The target was an N-acetyltransferase domain-containing protein.

Target sequence: MPVTLERVDQACWENDEQVRLDLTRIYEDAPKERVPAQAVLPFIEQHLKAKHFFACAHFNDRLLGAAAIQEGQDRAWWLSELCVRKTTRRRGVGSRLMALLGEQAKQEGRKLRIDISSLPLADQVLLSKLGYRPSTSAERPTPDQPLTSNFVELDPQGKG

Starting minibinder: NKPRVVFDPGMTVEEVYNLFDQILYYYDNGLLTFRDADQYFDEFEEFGKEYFPGYDEEYEDYFDDYYYDEEDYYDQ

In silico complex, binder last:
């Protein structure tokens, strides 16, 4: 799918009914152990209320996939809860979203980070193939969150 | 009983975009099963290779789908 990157903040969520429907449907397709059905709307609304955003794969005015993005104190982007609509999985949507995010982060001089403490091993292998490397230090997304050293990082100034 | 999506060679780009919307709309409203929608999206991708601005095979060389989805990943 020839998707583009769409940033969904609280204003976008509040002002666009199609965005609300599509983003909700994306996370309704998430594995229930990650996002239970009753937690989908609370998850989205709490993330946006905290002034974070979703990076979404956009095609023909529809959102086909999303990742939750939180900016840390050092301006790194912390990525979590990547999910693609079931019917468009294995059609390159997730790969293009991650590539577009990587390009955007590179343009802005930002690192991309993913907490791996609850990621399945298969996802960790995939991130390694994308050039994400294990952290050598502890970091936190925001001051009110605990430090973690259990994350992988993609440096926009490096090859991968 | 299922709605039918038809791919005709003489379609305009706008009509092809509308087919994408139809497939998703039908699936979202329970009018297509996952398997039926998946088959229509296979046909859409093959049919639409000549229609989409920004269709880039370079992106497809990197990954099919990035994040683990146990349920769909093992159904195929």
């Amino acid at each position: 799918m020839p998707v583009t990157l769409e940033r969904v903040d609280q204003a976008c969520w509040e002002n666009d009914e199609q965005v609300r429907l599509d983003l909700t449907r994306i996370y309704e397709d998430a594995p229930k152990e990650r996002v239970p059905a009753q937690a989908v709307l609370p998850f989205i609304e709490q993330h946006l209320k905290a002034k974070h955003f979703f990076a979404c794969a956009h095609f023909n005015d529809r959102l086909l996939g999303a990742a939750a993005i939180q900016e840390g104190q050092d301006r790194a982007w912390w990525l979590s809860e990547l999910c693609v609509r079931k019917t468009t999985r294995r059609r390159g949507v997730g790969s293009r979203l991650m590539a577009l995010l990587g390009e955007q982060a590179k343009q802005e001089g930002r690192k991309l980070r993913i907490d791996i403490s609850s990621l399945p091993l298969a996802d960790q292998v995939l991130l390694s193939k994308l050039g994400y490397r294990p952290s050598t230090s502890a970091e936190r997304p925001t001051p009110d969150q605990p430090l973690t050293s259990n994350f992988v990082e993609l440096d926009p100034q490096g090859k991968g | 009983n299922k709605p039918r999506v038809v791919f005709d060679p003489g379609m305009t780009v706008e009509e092809v975009y509308n087919l994408f919307d139809q497939i998703l709309y039908y699936y979202d409203n329970g009018l297509l099963t996952f398997r039926d929608a998946d088959q229509y999206f296979d046909e859409f991708e093959e049919f639409g290779k000549e229609y989409f601005p920004g269709y880039d095979e370079e992106y497809e060389d990197y990954f099919d789908d990035y994040y683990y989805d146990e349920e769909d990943y093992y159904d195929q």

Nothing was assayed; all structures and effects on binding were predicted by a model.

## Mutant 1

E14->Q + F20->A stabilized the predicted complex, and both substitutions were kept. In the binder's first helix, F20 had rested against target M1, F59 and L64, while alanine reached only F59. Binder Q14, N18 and D21 all gained hydrogen bonds to target N60, although Y17 lost its own and D21 lost a salt bridge to target R62. The smaller side chain may have let the helix settle against N60.

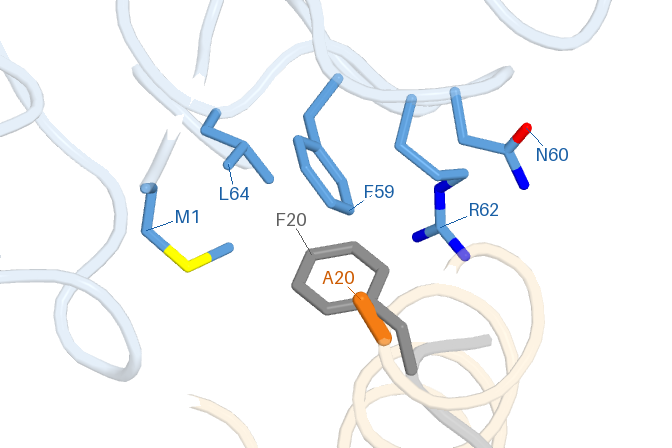
F20->A near target M1, F59 and L64, with the old side chain gray, the new one orange and target residues blue. Throughout, dashed lines are the polar contacts of just the one model drawn; the description keeps to bonds found in a majority of the models.

## Mutant 2

Adding F41->V + F63->L resulted in a large predicted loss of binding. Binder F41 had lain against target M1, T87, T88 and R91, and F63 against a greasy patch including target L82, M98, L126, L127 and L130. The mutant could not be placed reliably, so poorer filling of these sites was only an inference.

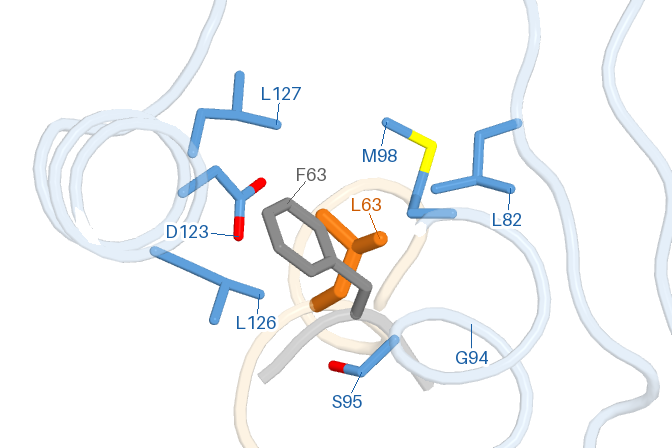
F63->L near target L82, M98, L126 and L127.

## Mutant 3

After D8->K + E45->Q, the binder was predicted to hold on about as tightly as the best design so far. Binder position 8 made no lasting contact. Q45 replaced the salt bridge to target R91 with a hydrogen bond, suggesting that this particular charge was dispensable.

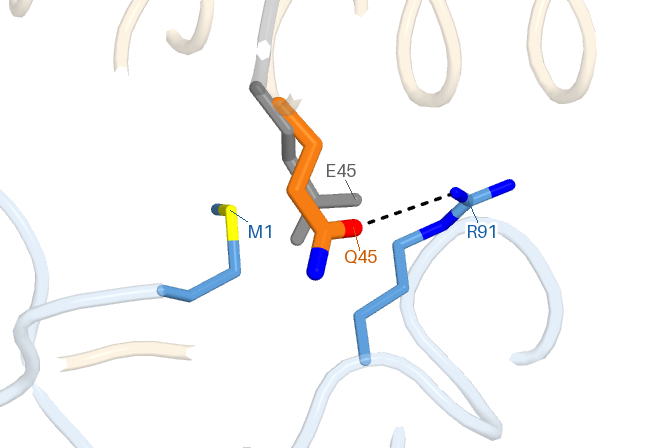
E45->Q beside target M1 and R91.

## Mutant 4

F41->D + F63->I strongly destabilized the modelled complex, leaving no trustworthy binding geometry. Aspartate put a charge where a ring had met target M1, and isoleucine offered the leucine-rich patch less surface. Either could have been responsible.

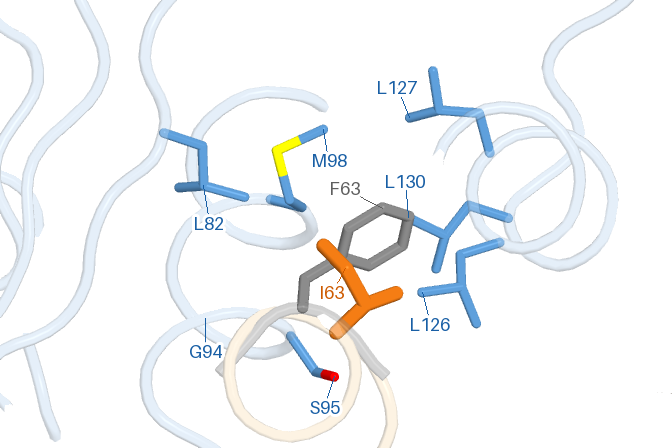
F63->I near target L82, M98, L126, L127 and L130.

## Mutant 5

Introducing F34->L + Y59->W + Y62->R brought no real change in predicted binding. Binder L34 still met target K86 and T87, and R62 still met target L126, so neither contact seemed to require a ring. Binder position 59 traded target R96 for R91, G92 and S95.

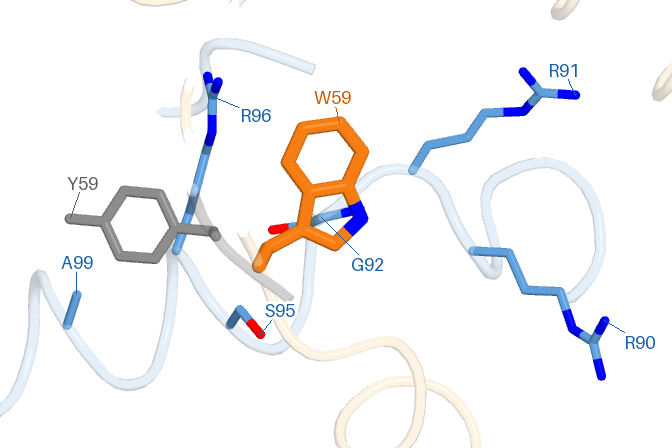
Y59->W near target R91, G92, S95 and R96.

## Mutant 6

With D21->N + D65->S, the computed grip roughly matched that of the best design so far. Binder N21 hydrogen-bonded to the backbone of target N60 and removed a negative charge near target D61, while S65 gave up a salt bridge to target R90. The effects may have been small, or may have cancelled.

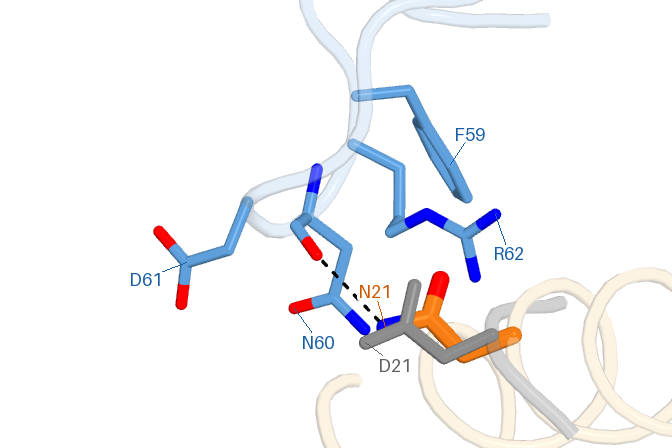
D21->N beside target N60, D61 and R62.

## Mutant 7

Y17->F + D56->F made the predicted complex more stable, and both were carried forward. Binder F17 stayed against target F59 and N60 and also reached P2, which binder F52 released. F56 only grazed P2, where aspartate had made no lasting contact. Extra nonpolar surface near the target's N-terminus plausibly helped.

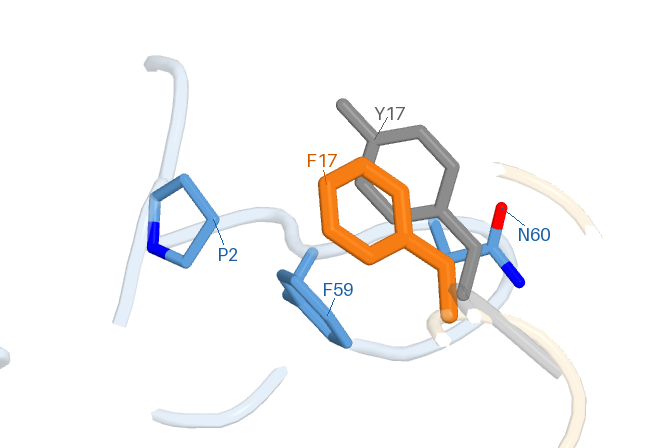
Y17->F beside target P2, F59 and N60.

## Mutant 8

Taking on D38->E + D72->E made no appreciable difference to expected binding. Binder E38 lost the salt bridge to target R91 but kept the backbone hydrogen bond, and nearby binder acids perhaps sufficed for that arginine. Position 72 had no stable partner before or after.

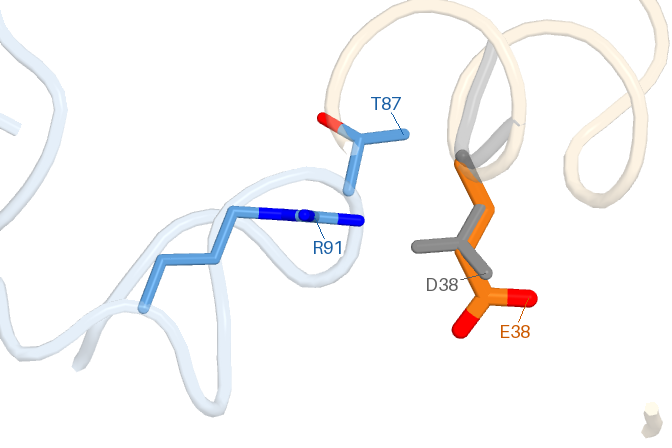
D38->E beside target T87 and R91.

## Mutant 9

After Q14->T + D21->N + Y68->E, the modelled binder held on about as well as the best design so far. Binder position 14 lost its hydrogen bond to target N60, and position 68 left target R89. Binder N21 and F17 made backbone hydrogen bonds with N60, possibly compensating.

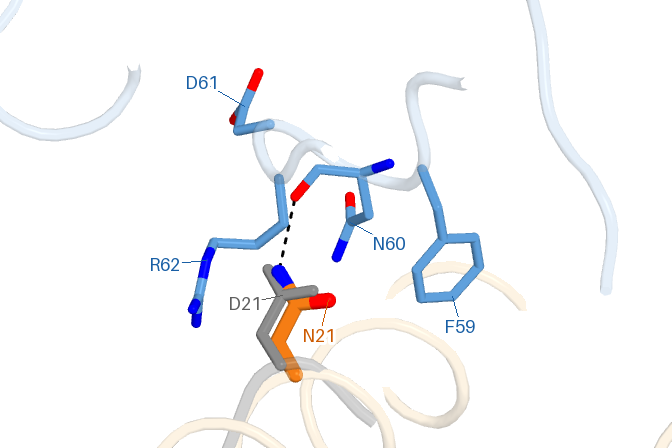
D21->N with target F59, N60, D61 and R62.

## Mutant 10

F41->E + Y67->I greatly destabilized the computed complex. Binder E41 kept target T87 but lost M1, T88 and R91, as might be expected of a carboxylate replacing a hydrophobic ring. In the binder's long loop, I67 met target R34, whereas tyrosine had skimmed L82, L119 and D123.

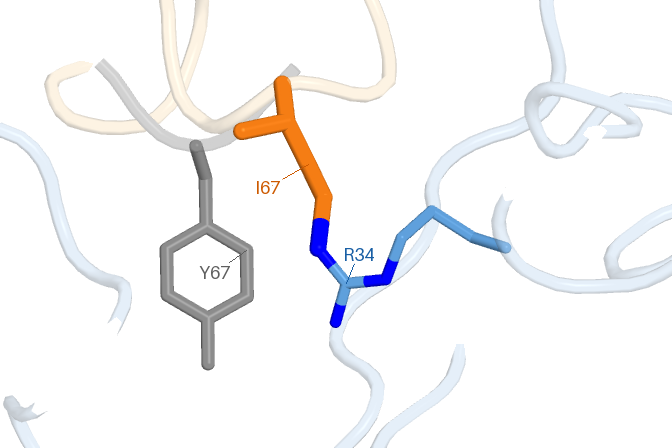
Y67->I near target R34, with the old binder superimposed on the new pose.

## Mutant 11

The predicted result of F41->I + D75->Y was essentially unchanged binding. Binder I41 retained only target R91, but E45 picked up target M1 and F44 reached target P2. A smaller hydrophobe thus seemed acceptable at 41, perhaps with help from its neighbours. Binder position 75 stayed out of the interface.

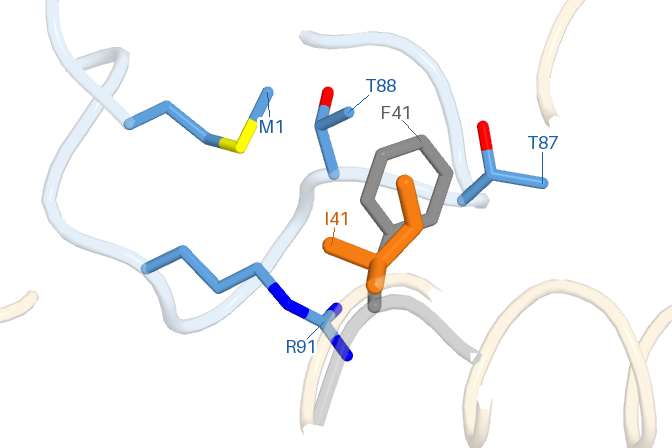
F41->I among target M1, T87, T88 and R91.

## Mutant 12

After Q14->E + F56->D, the binder was expected to hold on more loosely than the best design so far. Both restored starting residues. Binder E14 lost the hydrogen bond to target N60, and positions 17 and 56 left target P2. Threonine at 14 had shed the same bond harmlessly, so the added negative charges or the lost packing seemed likelier causes.

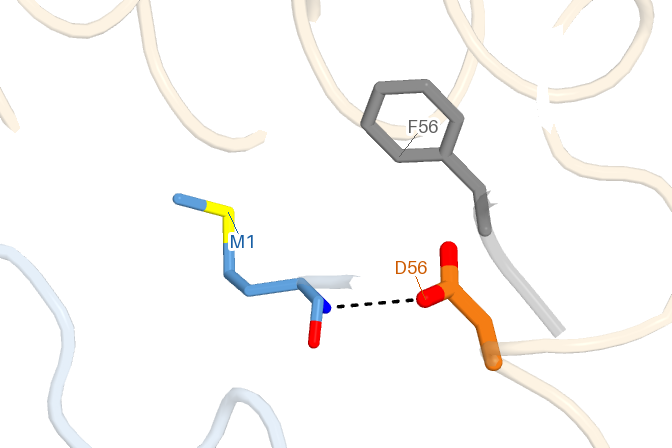
F56->D near target M1, with the old binder superimposed on the new pose.

## Mutant 13

D28->P + E60->Q severely destabilized the predicted complex, and no dependable placement emerged. Binder D28 had formed salt bridges with target R25, R62 and R85, whereas E60 had merely brushed target S95. Proline was the stronger suspect, since it removes that charge and tends to disrupt helices.

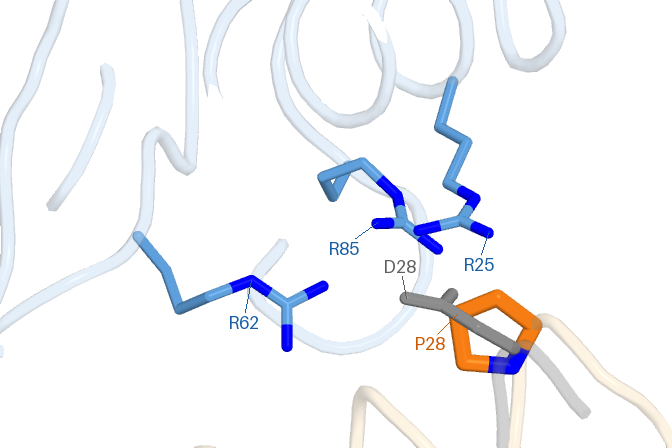
D28->P near target R25, R62 and R85, with the mutant superimposed on the earlier pose.

## Mutant 14

Adopting F41->M + E45->Y left computed binding about where it was, although the binder shifted on the target. Its M41 kept only target R91, as isoleucine had, and Y45 exchanged the R91 salt bridge for glancing contacts. Again, neither the ring at 41 nor the charge at 45 appeared essential.

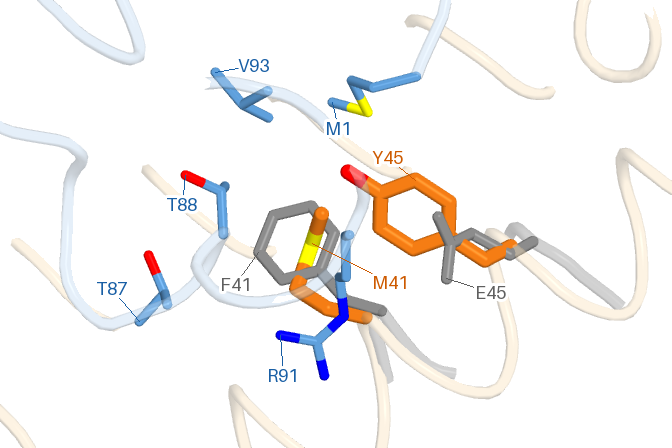
F41->M + E45->Y near target M1, T87, T88 and R91.

## Mutant 15

With N18->Y + A20->L, the predicted hold was far looser than in the best design so far. Binder L20 reached target M1, R62 and L64 as well as F59, yet positions 14 and 18 lost their hydrogen bonds to target N60. Bulk at 20 may have propped the helix away from N60, though Y18 could also have disturbed those bonds.

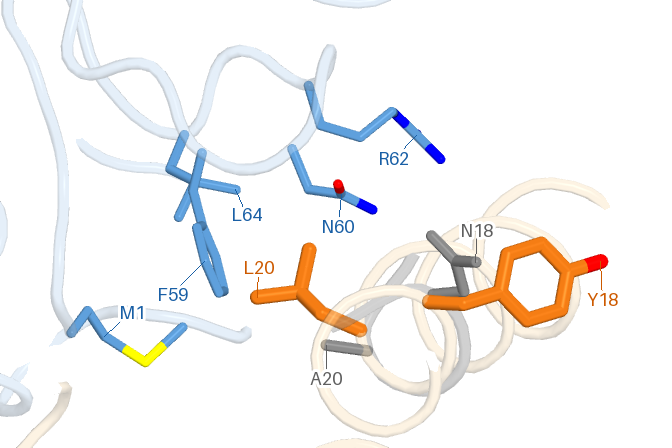
N18->Y + A20->L near target M1, F59, N60, R62 and L64.

## Mutant 16

D8->E + F17->Y + A20->G stabilized the modelled complex, and all three were kept. Binder G20 scarcely met target F59, while Y17 retained its packing and added a backbone hydrogen bond to target N60. Binder F44 and E45 gained target P2 and M1 respectively, and E8 had no lasting partner. This fitted the idea that less bulk at 20 allowed closer seating, though glycine was never tested alone.

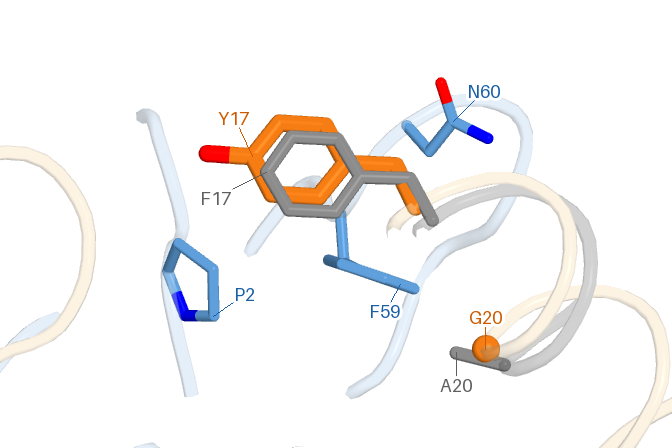
F17->Y + A20->G beside target P2, F59 and N60.

## Mutant 17

Adding G20->P + F41->Y led to a steep fall in predicted binding. Binder Y41 kept the same partners as phenylalanine, while P20 pressed against target M1 and F59. Binder Y17 stopped packing against target N60, and F44 left target P2. Proline probably distorted the first helix, but a cost from the new hydroxyl at 41 could not be excluded.

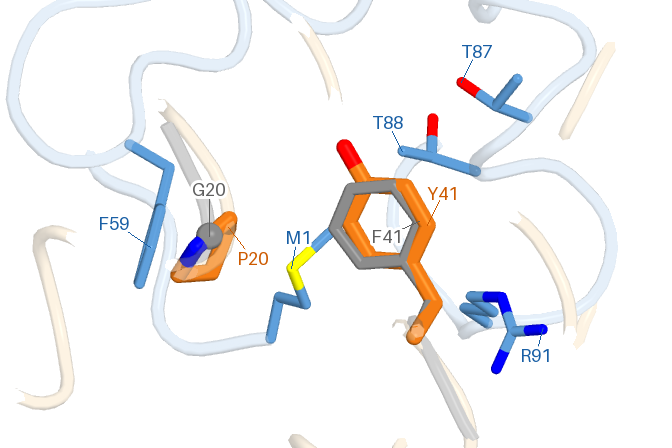
G20->P + F41->Y near target M1, F59, T87, T88 and R91.

## Mutant 18

After Y17->V + D38->W, the computed grip was weaker than that of the best design so far. Binder V17 lost target P2 and the backbone hydrogen bond to N60, and binder N18 lost its N60 bond too. W38 spread over target T87 and R89 to R91, but the salt bridges from binder positions 38 and 45 to R91 disappeared. The added packing apparently did not repay these losses.

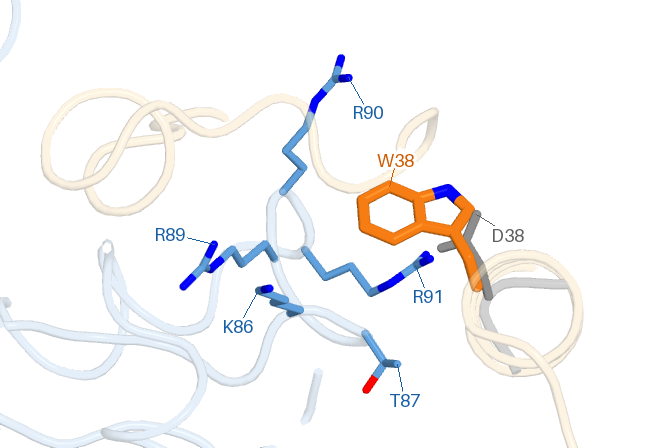
D38->W near target T87, R89, R90 and R91.

## What the predictions favored

The best design overall was mutant 16, predicted to bind far better than the start, with a confidently modelled interface. Its net substitutions were D8->E + E14->Q + F20->G + D56->F, position 17 having returned to tyrosine.

Final sequence: NKPRVVFEPGMTVQEVYNLGDQILYYYDNGLLTFRDADQYFDEFEEFGKEYFPGYFEEYEDYFDDYYYDEEDYYDQ

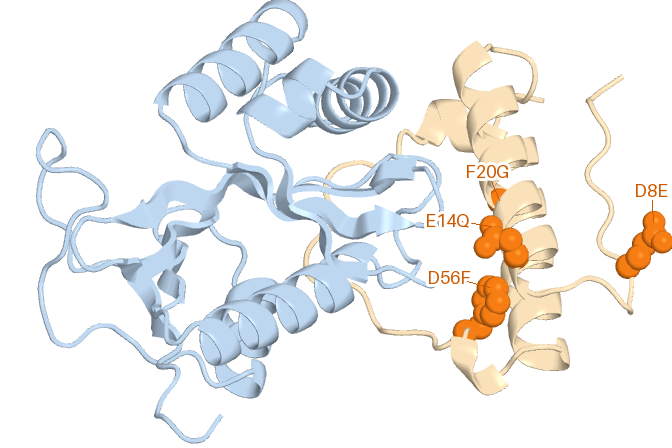
The final complex, with the target pale blue, the binder pale orange and side chains that differ from the start as orange spheres.

Substitutions always came in groups, so preferences at single positions remained inferences. On the binder's first helix, the predictions favored glycine or alanine at 20 facing target F59, an aromatic at 17 spanning target P2 and F59, and polar residues at 14, 18 and 21 around target N60, preferably uncharged at 14. An aspartate at 28 suited the cluster of target R25, R62 and R85.

On the second helix, they favored a hydrophobe at 41 (phenylalanine, isoleucine or methionine), with acids at 38, 42 and 45 around target R91, although the salt bridge from either 38 or 45 could be spared. In the binder's loop, they favored phenylalanine at 63 on the target's leucine-rich patch, and possibly at 56 near target P2.

The binder features to avoid, each seen in mutants with much weaker predicted binding, were proline in the first helix, bulk at 18 and 20, an acid at 41, and a smaller aliphatic side chain at 63.